# Designing a minibinder against a Knr4/Smi1-like protein

The target is a bacterial Knr4/Smi1-like domain-containing protein.

Target sequence: MQSIEIIAKLLNGIWVSPIFEKIIFMKIDVNEYPELKSKIPDNMILIQEIFPKDELEHIFSNFKPYLEGRNICPFLGTLGEAVICIGFDQKNKGKIFYFDLDFGCFQLGNDNLTEFLSKLIE

Starting binder: QRFYEYYSPRFIRQQREYEILEEIRDEILEILKERFGVGKEELKFIRHRLRQEIIELVEELMRQ

Predicted complex (target, then binder):
């Protein structure tokens, strides 16, 4: 699948061995993202899992009915129902998104993967 | 490959604390819904608020 190959390239650095252990239980500081802060009641979003490369296609298909037209793929699970996604279309390629069934979908500033990861707090 | 293959004793303890508190959260939400008739909109905010409390509590527990 072409989209999965693009997504895998965008996320390559996240599956390196040391990164798995460092990211789990880190938090997204909602104050870093004014649009998100105005829309959800959370102050912090806890990263609970990094979706394995070989599960991405399955996870994407499960979320597709809720993400139709957005061209984003979940790659992080959080405490709760929200997922963190990455864009793979020309317009949003490499951009990071928050998606929550309760509150919707929001781009996390203009961050790429590296910028997003650099803002995580312990 | 699953990310749990790289976890430490501290990571295992932290994961266990979140799992326990998530179960308690689900019980609280069920009680609020079924016994107190709390509506869907308020349950959304309570769910997210309880999540914040769980994060803060586990952070405190892990400092010990």

All structures and binding outcomes here are computer predictions, not measurements.

## The N-terminal loop and helix 2

What does Y6->N + F45->E do to the binder? Loop residue Y6 grazes target E21, and F45 in helix 2 rests on target P41 and F103. Predicted affinity decreases, so the starting design remains the baseline, the best design so far. No reliable pose emerges, but a charged glutamate probably suits that nonpolar patch poorly.

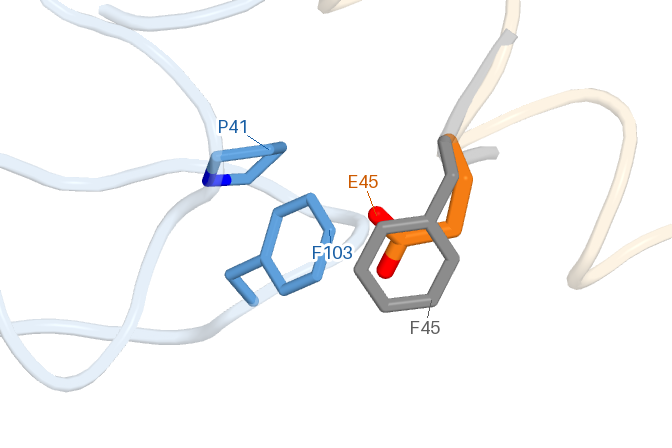
F45->E is overlaid on the earlier pose near target P41 and F103, with the old side chain gray, the new one orange and target residues blue. Here and below, any dashes link polar atoms that lie close in one sampled model; the discussion ignores those that don't recur across predictions.

How does K44->M + E59->F fare? In helix 2, K44 contacts target D102 and F103, while E59 forms a salt bridge with target K27. Computed binding goes down sharply, and the binder cannot be placed with confidence. Losing two charges that complement the target may explain this.

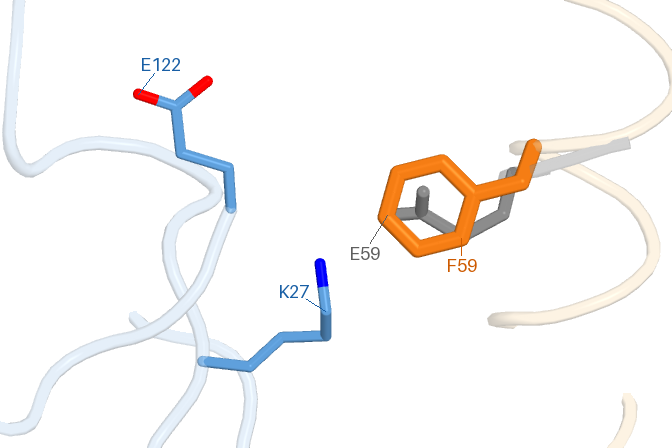
E59->F is overlaid on the earlier pose near target K27 and E122.

What if charges are kept, as in R51->K + E59->D? R51 in helix 2 pairs with target D42 and E81 and touches L79 and G80; binder E59 pairs with target K27. The variant ranks about the same and is not adopted. K51 retains target D42 and L79, and D59 retains target K27, which may be enough despite several lost contacts.

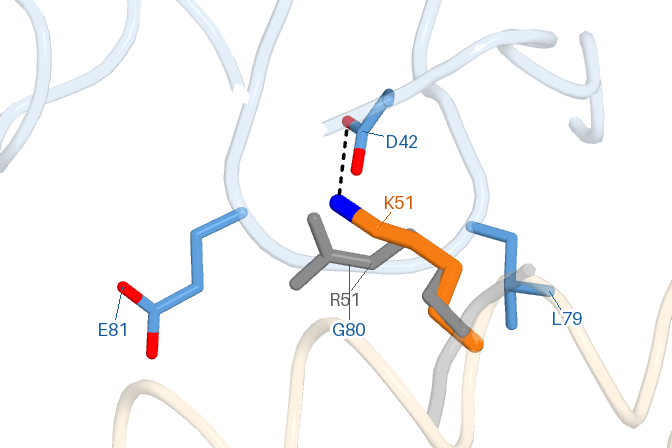
R51->K is shown with target D42, L79, G80 and E81.

What does Y6->N do alone, given that Y6 only brushes target E21? Predicted affinity decreases, with no dependable pose. So light a contact does not explain the loss, but F45->E can no longer be assumed to have caused the first result.

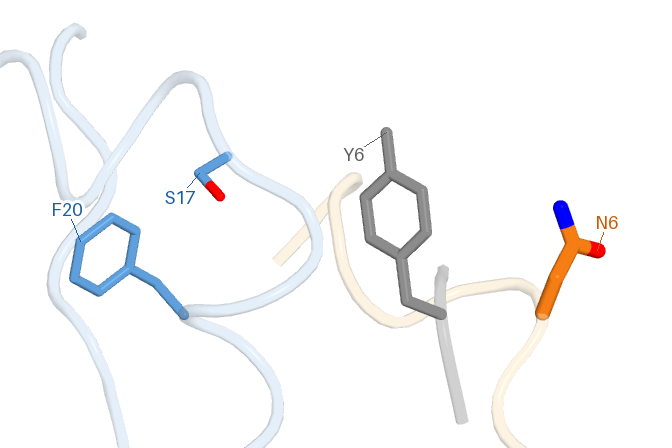
Y6->N is shown with target S17 and F20.

## The helix faces near target F25 and D102

What follows from Q14->I + K44->N? Q14 in helix 1 lies against target F25, and K44 touches target F103 and hydrogen-bonds to the backbone of target D102. The variant ranks worse, and its pose is uncertain. Asparagine may lack the reach and charge to replace lysine, though either swap could be responsible.

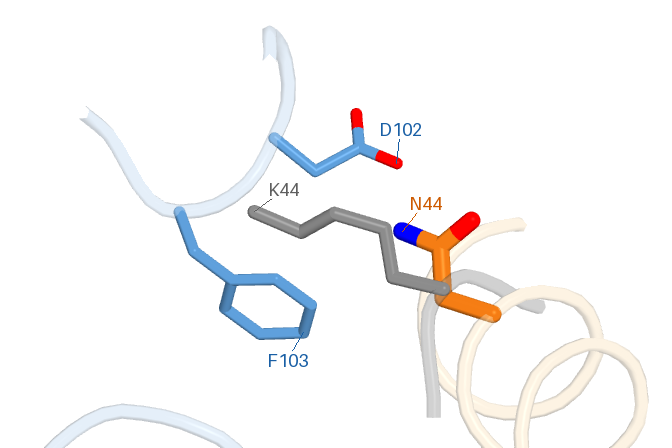
K44->N is shown with target D102 and F103.

How does helix 2 respond to H48->N + I55->L? H48 touches target P41 and F103 and hydrogen-bonds to target D42 and D100; I55 sits on target M44, L46 and L79. Computed binding goes down. No trustworthy pose is available, but losing the ring or moving a branch point could loosen the fit.

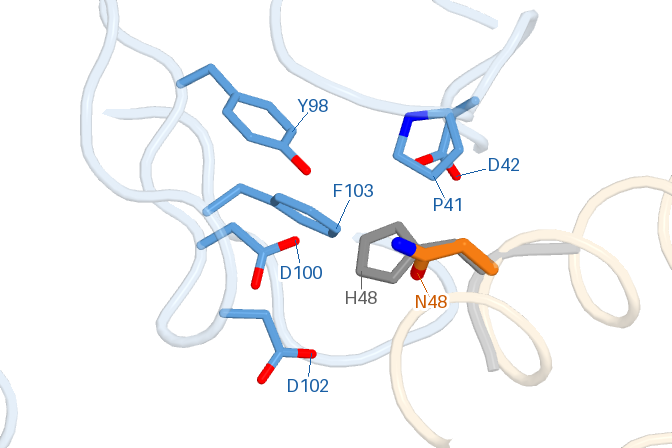
H48->N is overlaid on the earlier pose among target P41, D42, D100 and F103.

## Position 5 in the binder's loop

What happens with E5->R, where E5 has no lasting contact with the target? Predicted affinity increases, and this becomes the baseline. R5 makes no stable contact either, and binder R47 loses its salt bridge to target E81, so contacts do not explain the gain. A positive charge may simply suit this acidic target better.

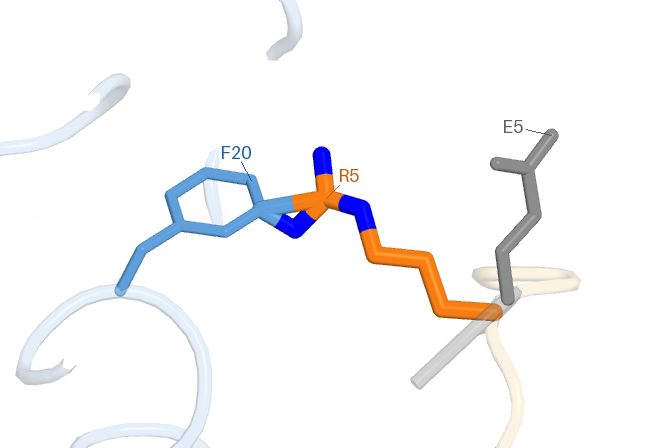
E5->R is shown with target F20.

What about R5->A + L61->I, when neither R5 nor L61 in helix 2 consistently touches the target? The variant ranks worse and yields no reliable pose. That fits a benefit from positive charge at position 5, although L61->I may contribute.

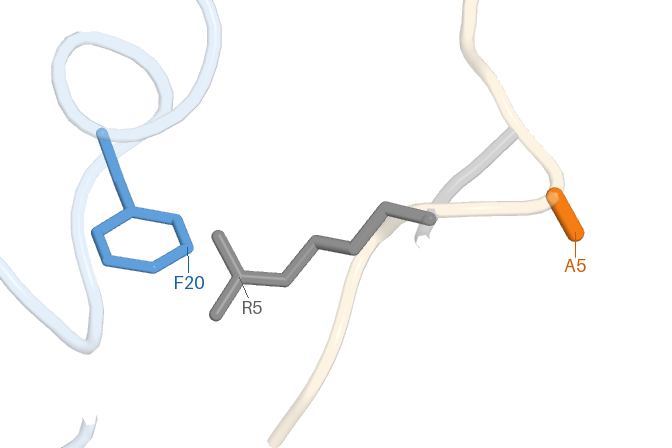
R5->A is overlaid on the earlier pose near target F20.

## Across both helices

Where does Q14->R + F45->Y land? In the baseline, Q14 meets target F25 and F45 meets target P41. Computed binding goes up, and both swaps are kept. R14 stays on F25, while Y45 reaches target F103 as well as P41. Added aromatic packing or added positive charge could each help.

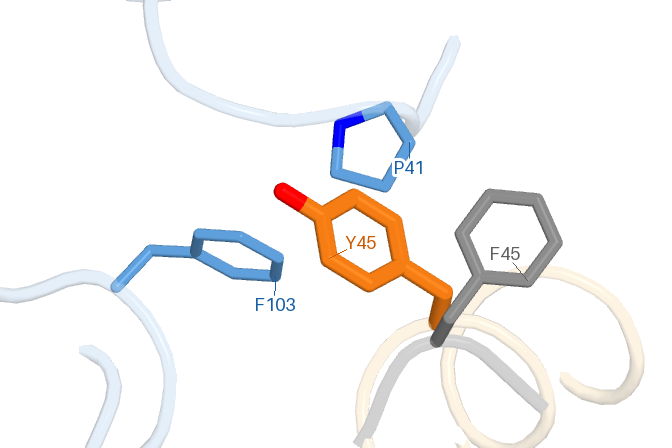
F45->Y is shown with target P41 and F103.

What comes of E22->D + R25->L in helix 1? E22 hydrogen-bonds to target Q48 and leans on target L79, while R25 skims target G80. Predicted affinity decreases greatly, leaving the pose unresolved. Aspartate may be too short to make glutamate's contacts, but its effect cannot be separated from that of L25.

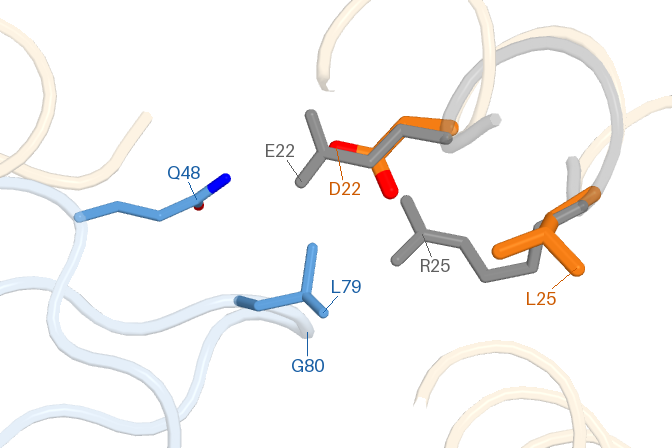
E22->D + R25->L is overlaid on the earlier pose near target Q48, L79 and G80.

How does F11->V + R51->K compare? F11 in helix 1 covers target I24 and F25; R51 pairs with target D42 and hydrogen-bonds to target Y98 and the L79 and G80 backbone. The variant ranks better and becomes the baseline. V11 keeps both nonpolar contacts, K51 keeps D42 and L79, and binder F3 gains target F51, P52 and E55. Since R51->K appeared earlier in a neutral pair, the smaller valine may be helping the loop settle, though it is never tested alone.

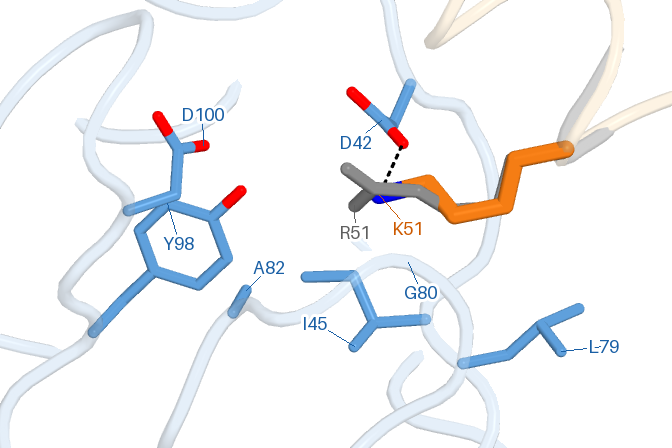
R51->K is shown with target D42, L79, G80 and Y98.

What is the effect of V11->D + G39->P? V11 lies on target I24 and F25, while G39, between the helices, has no regular target partner. Computed binding goes down steeply, and no credible pose is found. A carboxylate against hydrophobic side chains is probably costly, and proline could also strain the turn.

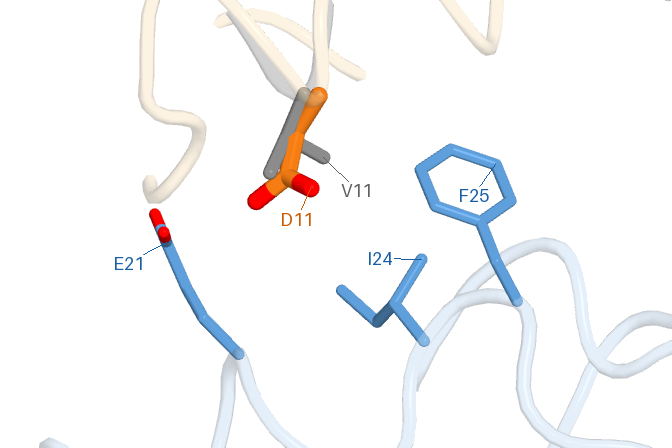
V11->D is overlaid on the earlier pose near target E21, I24 and F25.

And Y18->K + Q52->H? Y18 in helix 1 spans target F25, L46 and L79; Q52 in helix 2 hydrogen-bonds to target D42 and the N43 and M44 backbone. This variant ranks far worse, with an uncertain pose. Lysine likely replaces the ring's packing poorly, and histidine may not reproduce glutamine's hydrogen bonds.

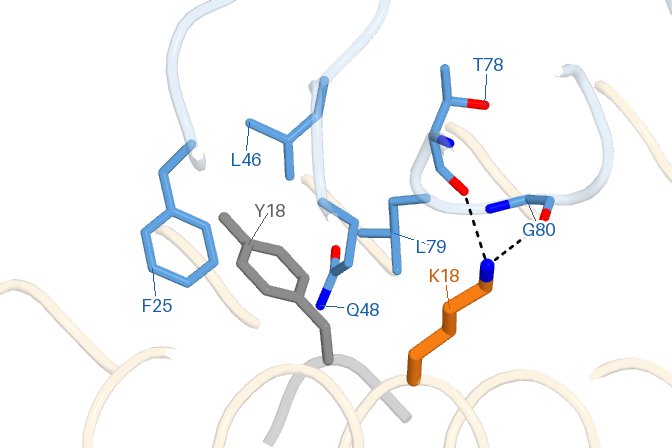
Y18->K is shown with target F25, L46, Q48 and L79.

What does R25->K + K40->P bring? R25 lightly touches target G80 and E81, and K40, early in helix 2, makes no persistent contact. Predicted affinity increases, and both swaps join the baseline. Neither new residue steadily engages the target, and binder K44 and K51 each lose a contact, so the interface offers no explanation. Proline may stabilize the start of the helix.

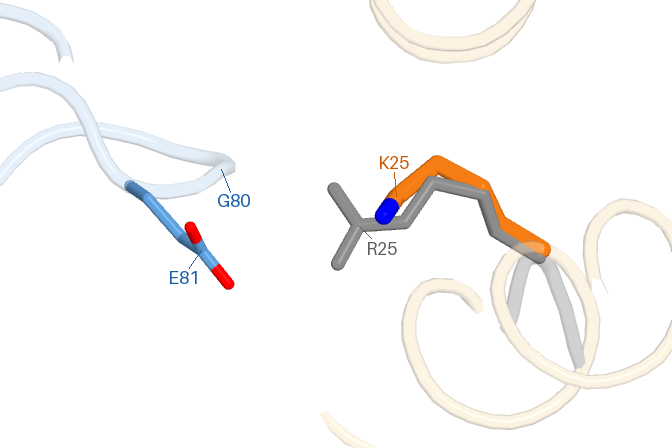
R25->K is shown with target G80 and E81.

## Around target F20 and L79

What results from Y7->F + L61->I? Loop residue Y7 rests against target F20, I24 and E49 and hydrogen-bonds to the target's I50 backbone; L61 has no stable partner. Computed binding goes down a long way. F7 touches only target F20 and E21, and binder F3 loses target F51, P52 and E55. The hydroxyl probably anchors the loop, although L61->I has now appeared in two losing pairs.

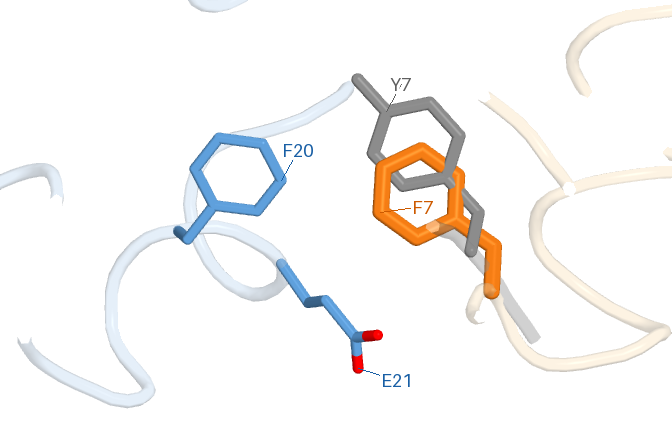
Y7->F is shown near target F20 and E21, with the old binder overlaid on the new pose.

How does E22->L fare alone? Here E22 touches target L79 and hydrogen-bonds to the backbone of target G80. Predicted affinity decreases sharply. L22 keeps L79 but cannot make that bond, and the pose shifts: binder Y18 gains target Q48, while binder F3 and R5 lose target E55. Together with the aspartate variant, this suggests that both polarity and reach matter.

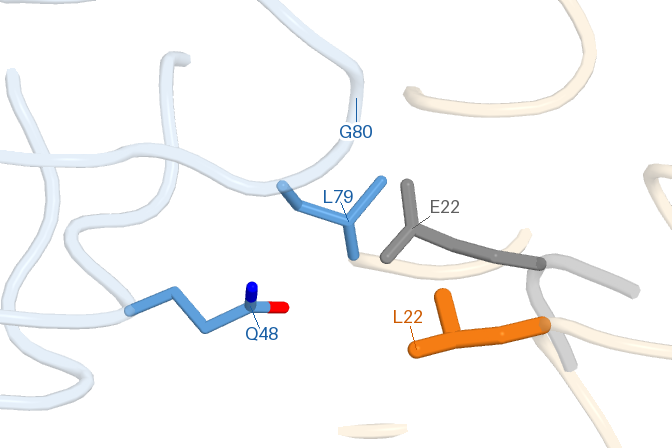
E22->L is shown with target Q48, L79 and G80.

What do smaller side chains do in Y7->S + K44->A? Y7 contacts target F20, I24, E49 and I50, and K44 lies on target D102 and F103. The variant ranks far worse. A44 keeps both partners, whereas S7 holds none, and binder F3 and Y6 lose contacts too. The missing tyrosine is the likelier cause, and new salt bridges from binder R2 to target E49 and E55 apparently do not compensate.

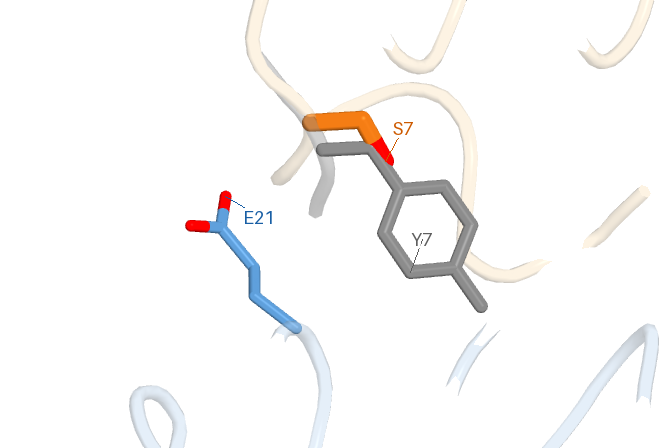
Y7->S is shown near target E21, with the old binder overlaid on the new pose.

## The whole interface

The best design carries E5->R + F11->V + Q14->R + R25->K + K40->P + F45->Y + R51->K and ranks far better than the start, with a confidently predicted interface.

Final binder: QRFYRYYSPRVIRRQREYEILEEIKDEILEILKERFGVGPEELKYIRHRLKQEIIELVEELMRQ

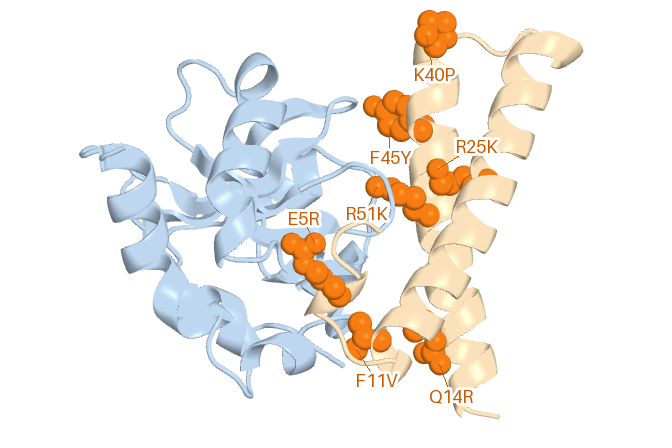
The final complex shows the target in pale blue and the binder in pale orange, with changed side chains as orange spheres.

In the binder's loop, the predictions favor tyrosine at positions 6 and 7, with Y7 bonding to the target's I50 backbone. They also favor arginine at 5, which pairs with target E55 in the final model, while binder F3 packs nearby.

On the helices, they favor covering the target's hydrophobic I24, F25, M44, L46 and L79 with a compact nonpolar V11, an aromatic Y18 and a branched I55. Binder position 22 appears to need glutamate's long polar side chain, and 45 suits an aromatic ring. The target's acidic D42 and D102 are met by the binder's basic or hydrogen-bonding K44, R47, H48, K51 and Q52.

The clearest swaps to avoid are Y6->N and E22->L, each tested alone. Paired swaps also argue, less directly, against replacing Y7, shortening E22, putting charge at 11 or 18, or giving up the polar contacts of helix 2.